The target is EutL, a bacterial microcompartment shell protein from Escherichia coli, specifically its circularly permuted BMC domain.

Target sequence: MPALDLIRPSVTAMRVIASVNADFARELKLPPHIRSLGLISADSDDVTYIAADEATKQAMVEVVYGRSLYAGAAHGPSPTAGEVLIMLGGPNPAEVRAGLDAMIAHIENGAAF

Starting minibinder: PSRRELLFARFRELLESLRRLKARMRRQLDGEELSIIGAIIAIGKFHDFLIEHVDSAELRAELIERFAEFIREEFPKHAEKFERLVRGL

Backbone model:
Amino acid sequence: MPALDLIRPSVTAMRVIASVNADFARELKLPPHIRSLGLISADSDDVTYIAADEATKQAMVEVVYGRSLYAGAAHGPSPTAGEVLIMLGGPNPAEVRAGLDAMIAHIENGAAF
Amino acid sequence: PSRRELLFARFRELLESLRRLKARMRRQLDGEELSIIGAIIAIGKFHDFLIEHVDSAELRAELIERFAEFIREEFPKHAEKFERLVRGL
């Protein structure tokens, strides 16, 4: 029997921007201490917001953007029918990468250290 | 100009700003990530626009359809998904 058939991938995009350009930083209203961004999108918002909170405890990052979109408003399907985008801001790519790794671990397999 | 004309001028300004934002994002994001992340940001800004400027259900529905067309044009790879999310606003 294949192990983990019940595990669903929920991360739909991920990117580290090592050095955020000035125009993008201005668009997101980033404070000057935020030099790097970790971008992650997923199809489950509850899990992803919890993961982001855990990431802020495990790396020197903060949530600088969060947006959830749902199809079918009040009568929409389950949370996996939508899309969520989280951006972690940090001082350098290593902290941001650590934050994203913590998020991915939490989203896919529950909390990891 | 009428209130409708002012609203549509603001809407056209939003679309132009989103095209510029997409171009800037392409400098730092590539491929699949741009088509998903860019679309989410664009839809979020459109939702904020609807909340801030639109109080007519008829105008809201009209703008939603125009914005769904914009999403299909600018973010075609996953257009069916994101058009559905736009129409759920």

Every structure and binding effect described here is a prediction, and none has been measured.

The first design, K45Y, is predicted to lose binding strength against its parent, the starting minibinder. On the binder's helix 2, K45 forms a salt bridge with target E27, whereas tyrosine hydrogen-bonds to that residue's backbone. Binder Q28 also loses a hydrogen bond to target N21, and it is unclear which change matters.

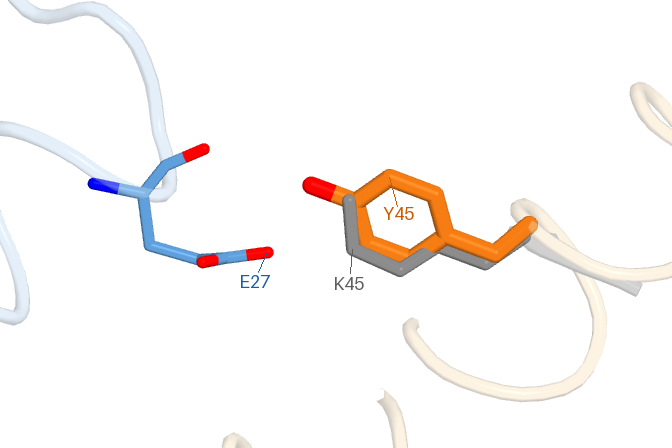
K45Y beside target E27, with the old side chain gray, the new one orange and the target blue. The close-ups each come from a single predicted structure, whose polar contacts are dashed; the discussion ignores those that don't recur across predictions.

Benchmarked against the parent, Q28E/L29W/G44W ranks far lower for predicted binding. The parent's Q28, on helix 1, rests against target I17, V20 and N21 and hydrogen-bonds to the backbone of S19 and N21. Added charge or bulk may spoil the fit, but the variant cannot be placed reliably enough to tell.

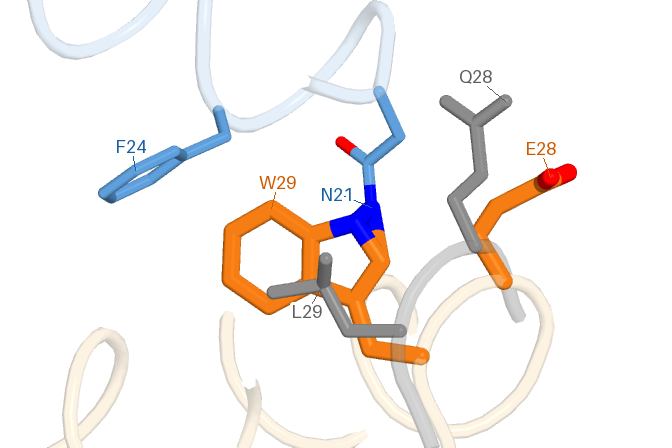
Q28E and L29W near target N21 and F24, with the old binder overlaid on the new pose.

With R24N/I36L/K45N/D48Y, modelled binding gets worse. The binder gives up its salt bridges to target E27 and R67, while L36 on helix 2 keeps target T12 but loses A13. Poorer charge pairing and packing could both contribute.

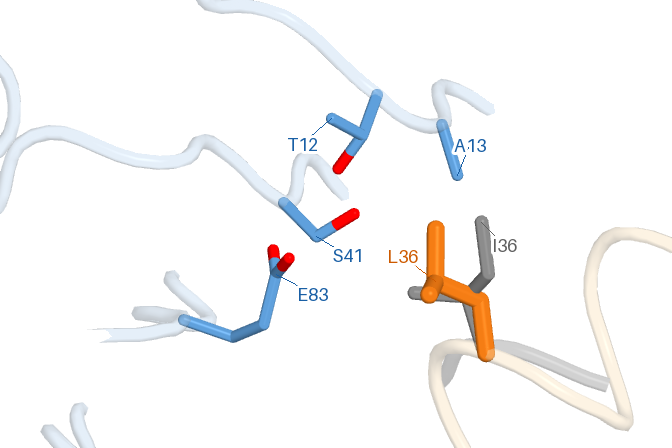
I36L among target T12, A13, S41 and E83.

The computed interaction of E33Q/I37A/G44S/L85Y is much weaker than the parent's, and no dependable complex emerges. In the parent, E33 pairs with target R15, and I37 nestles against A13, L39 and L85 on the target's strands. Alanine would probably underfill that hydrophobic patch, though no replacement is tested alone.

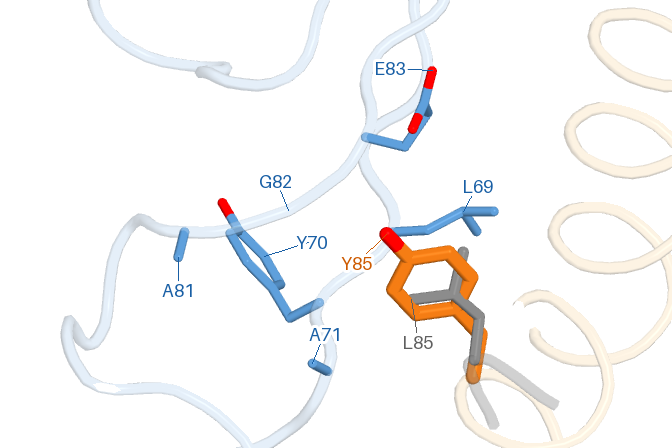
Binder L85Y with target L69, Y70, A71, A81, G82 and E83.

G44A alone ranks far below the parent for predicted binding. The glycine, on helix 2, only grazes target R67. With no trustworthy placement for the variant, the contacts do not explain why a methyl group costs so much here.

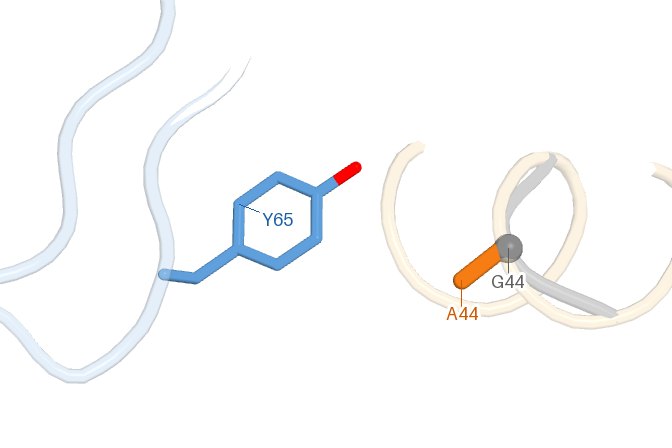
G44A near target Y65, with the old binder overlaid on the new pose.

When it comes to D48N, expected binding gets far worse, and the binder's position becomes uncertain. Asparagine is about the size of aspartate but neutral, which suggests that the salt bridge from this helix 2 site to target R67 matters.

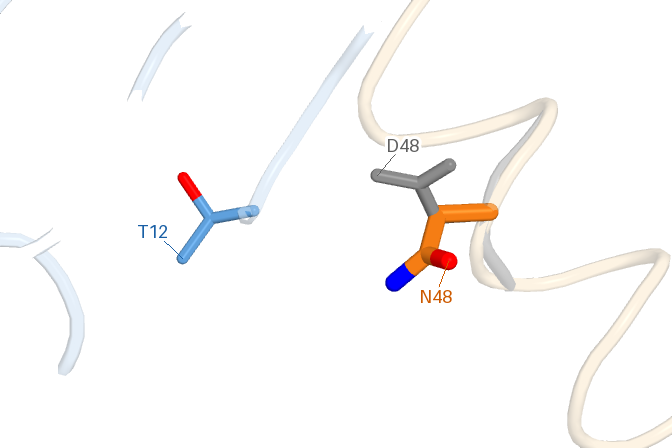
D48N near target T12, with the old binder superimposed on the new pose.

The predicted interaction gains a great deal of strength with R24V. On helix 1, arginine lies against target D23, while valine touches both D23 and F24. A compact hydrophobic side chain plausibly suits that aromatic ring. Binder I41 also reaches target L28, and the gain comes despite losing the K45 salt bridge to target E27 and a Q28 hydrogen bond to target N21. This design becomes the parent.

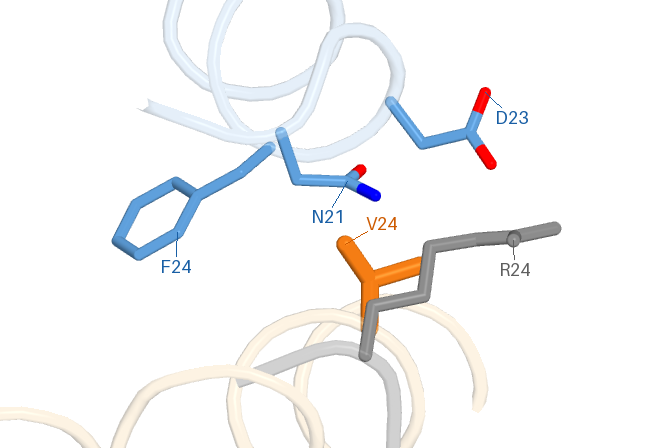
R24V beside target N21, D23 and F24.

Against this new parent, L14H/Q28L/K45D/R84K ranks far lower for modelled binding and yields no reliable arrangement. Leucine cannot make Q28's side-chain hydrogen bonds to the target backbone, and binder D45 might repel target E27. Either could contribute.

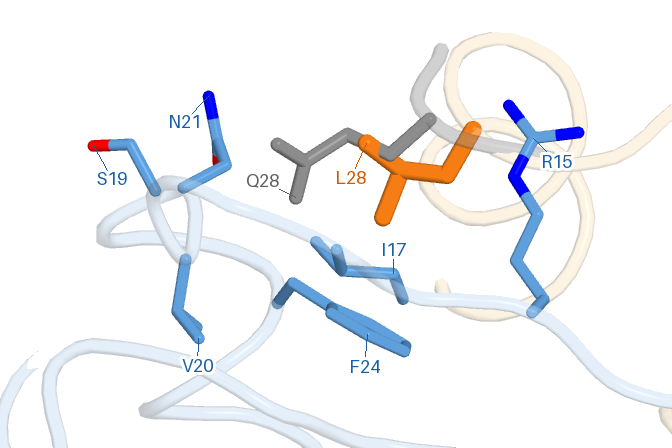
Q28L with target R15, I17, S19, V20, N21 and F24.

With Q28H/S56D/A57P, predicted binding stays about where it was. Histidine keeps glutamine's packing and its bond to the target N21 backbone, losing the bond to S19 but adding contact with F24. These changes may offset each other. Binder positions 56 and 57 make no lasting target contact, and the parent is kept.

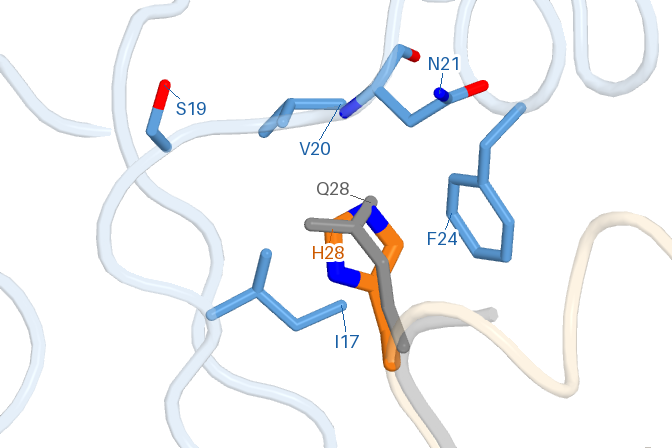
Q28H among target I17, S19, V20, N21 and F24.

M25V/I37M/D48E/G88Y loses computed binding strength against the parent. Binder M37 extends to target M14 and I40, Y88 on helix 4 meets target A71, A73 and A74, and V25 and E48 preserve their predecessors' contacts. Meanwhile, binder I36 loses target A13 and binder I41 loses target L28, so the larger side chains may disturb the surrounding fit.

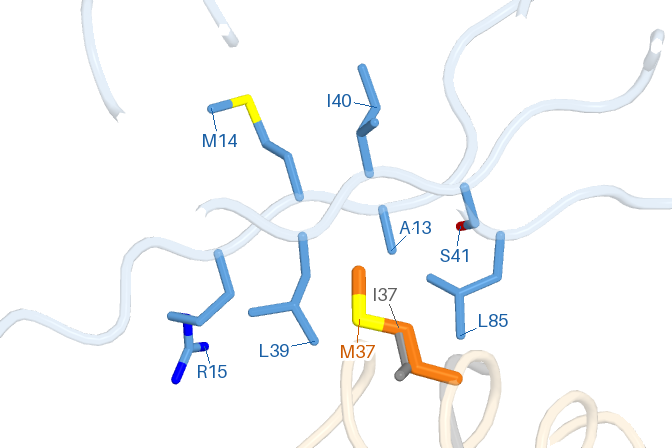
I37M with target A13, M14, R15, L39, I40, S41 and L85.

R3E/I43V/I51A/R66E ranks about level with the parent for predicted binding. On helix 2, valine still reaches target L69, so the shorter hydrophobic side chain seems sufficient. The other replaced sites have no consistent target contact, and none of these replacements is carried forward.

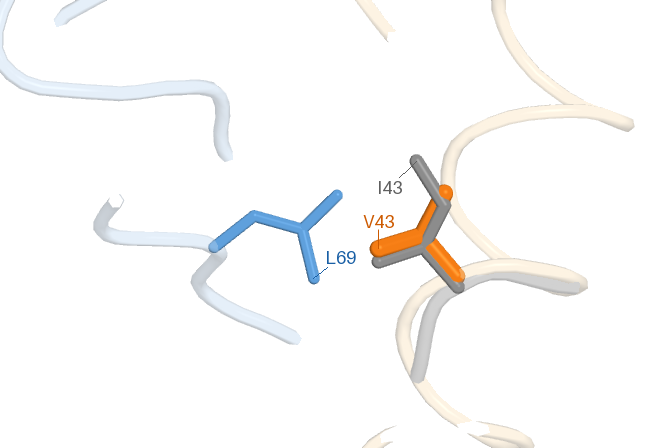
I43V beside target L69.

For V24I/G44A/F82Y, modelled binding gets slightly better. Binder I24 retains target D23 and F24. A44 keeps glycine's backbone hydrogen bond to target R67 and now packs against it too. On helix 4, where F82 hardly reached target E83, tyrosine leans on it and adds a hydrogen bond, presumably through its hydroxyl.

No single replacement can take the credit. Since G44A was very costly in the starting binder, its effect appears to depend on the surrounding sequence. This design becomes the parent.

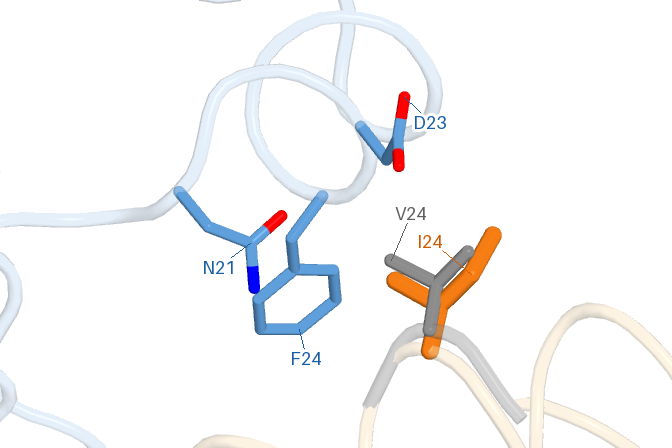
V24I beside target N21, D23 and F24.

R27E/H53Y/R66E/F75Y roughly keeps the parent's predicted strength. Binder position 27, on helix 1, trades a salt bridge with target D23 for a hydrogen bond to N21, and the other replaced sites make no steady contact. Binder R20 gains a bridge to target E27 as binder D30 loses one to target R15, perhaps evening things out. The parent stays.

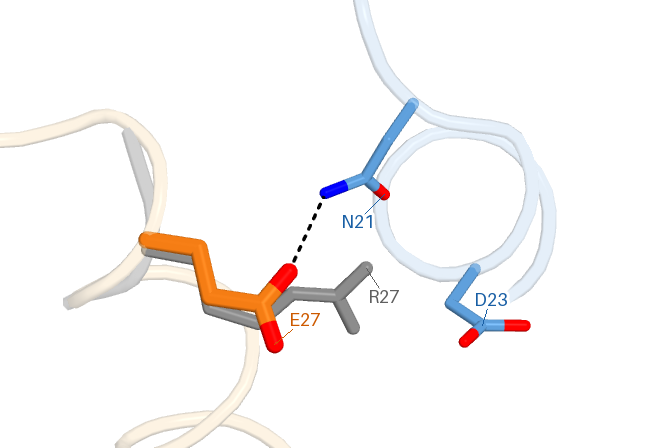
Binder R27E near target N21 and D23.

Compared with the parent, L6E/E33A/K77R/E83Q ranks slightly higher for computed binding. In this parent, E33 on helix 2 touches target R15 without a salt bridge, and alanine preserves that contact. The other replaced sites do not steadily engage the target, so the contacts leave the gain unexplained. All four replacements are carried forward.

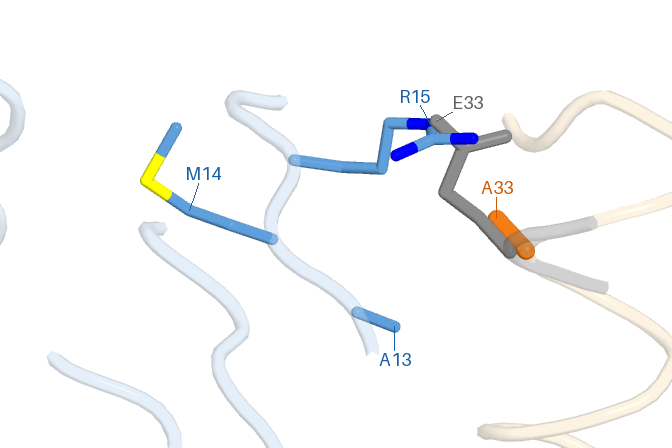
E33A with target A13, M14 and R15.

With R27S/L29W/Y82N/L85I, expected binding gets far worse. W29, in a binder loop, adds packing against target F24 and L39. However, S27 drops the bridge to target D23, N82 lets go of target E83, and I85 only brushes target A71. Binder I24 also loses target F24, and Q28 loses target I17 and its bond to S19. Tryptophan may crowd its neighbours, though its effect cannot be separated from the other losses.

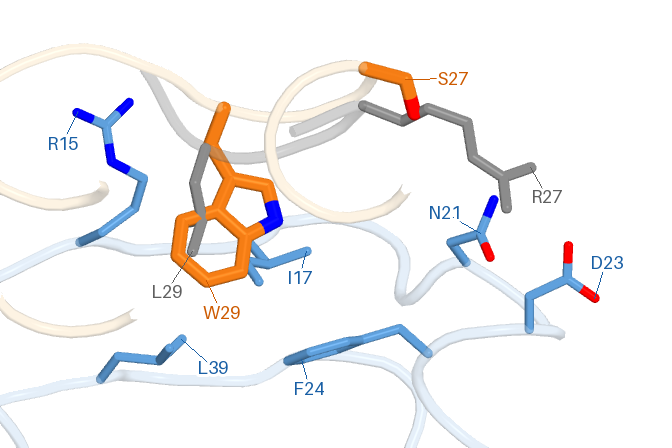
L29W and R27S among target R15, I17, N21, D23, F24 and L39.

The best design overall carries L6E/R24I/E33A/G44A/K77R/F82Y/E83Q relative to the start. It has a confidently modelled interface and is predicted to bind far better than the starting minibinder.

Final sequence: PSRREELFARFRELLESLRRLKAIMRRQLDGEALSIIGAIIAIAKFHDFLIEHVDSAELRAELIERFAEFIREEFPRHAEKYQRLVRGL

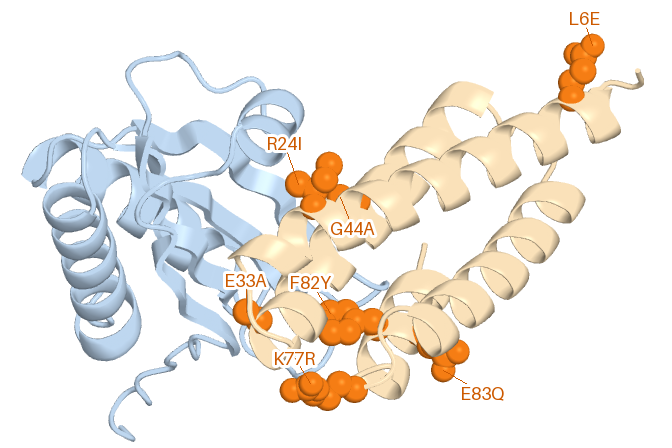
The final complex, with the target pale blue, the binder pale orange and side chains that differ from the start as orange spheres.

The predictions favor a binder with a hydrophobic face and polar partners around it. On helix 1, L21, M25 and a branched hydrophobic residue at 24 cover target F24, with R24V the clearest single gain. On helix 2, I36, I37, I40, I41 and I43 cover the target's strands around A13, L39, L69 and L85, and valine appears adequate at 43.

Among the polar positions, the models favor a hydrogen-bonding residue at binder 28, glutamine or perhaps histidine, for the target loop at S19 to N21, and aspartate at 48 for target R67. The best design also meets target E83 with K81 and Y82, target D23 with R27, and target R15 with D30.

The predictions argue against neutralizing binder D48 or putting tyrosine at 45. Position 44 is best kept small, with even alanine depending on context. Tryptophan at 29, leucine or glutamate at 28, alanine or methionine at 37 and asparagine at 82 deserve caution too, although each appears only alongside other replacements.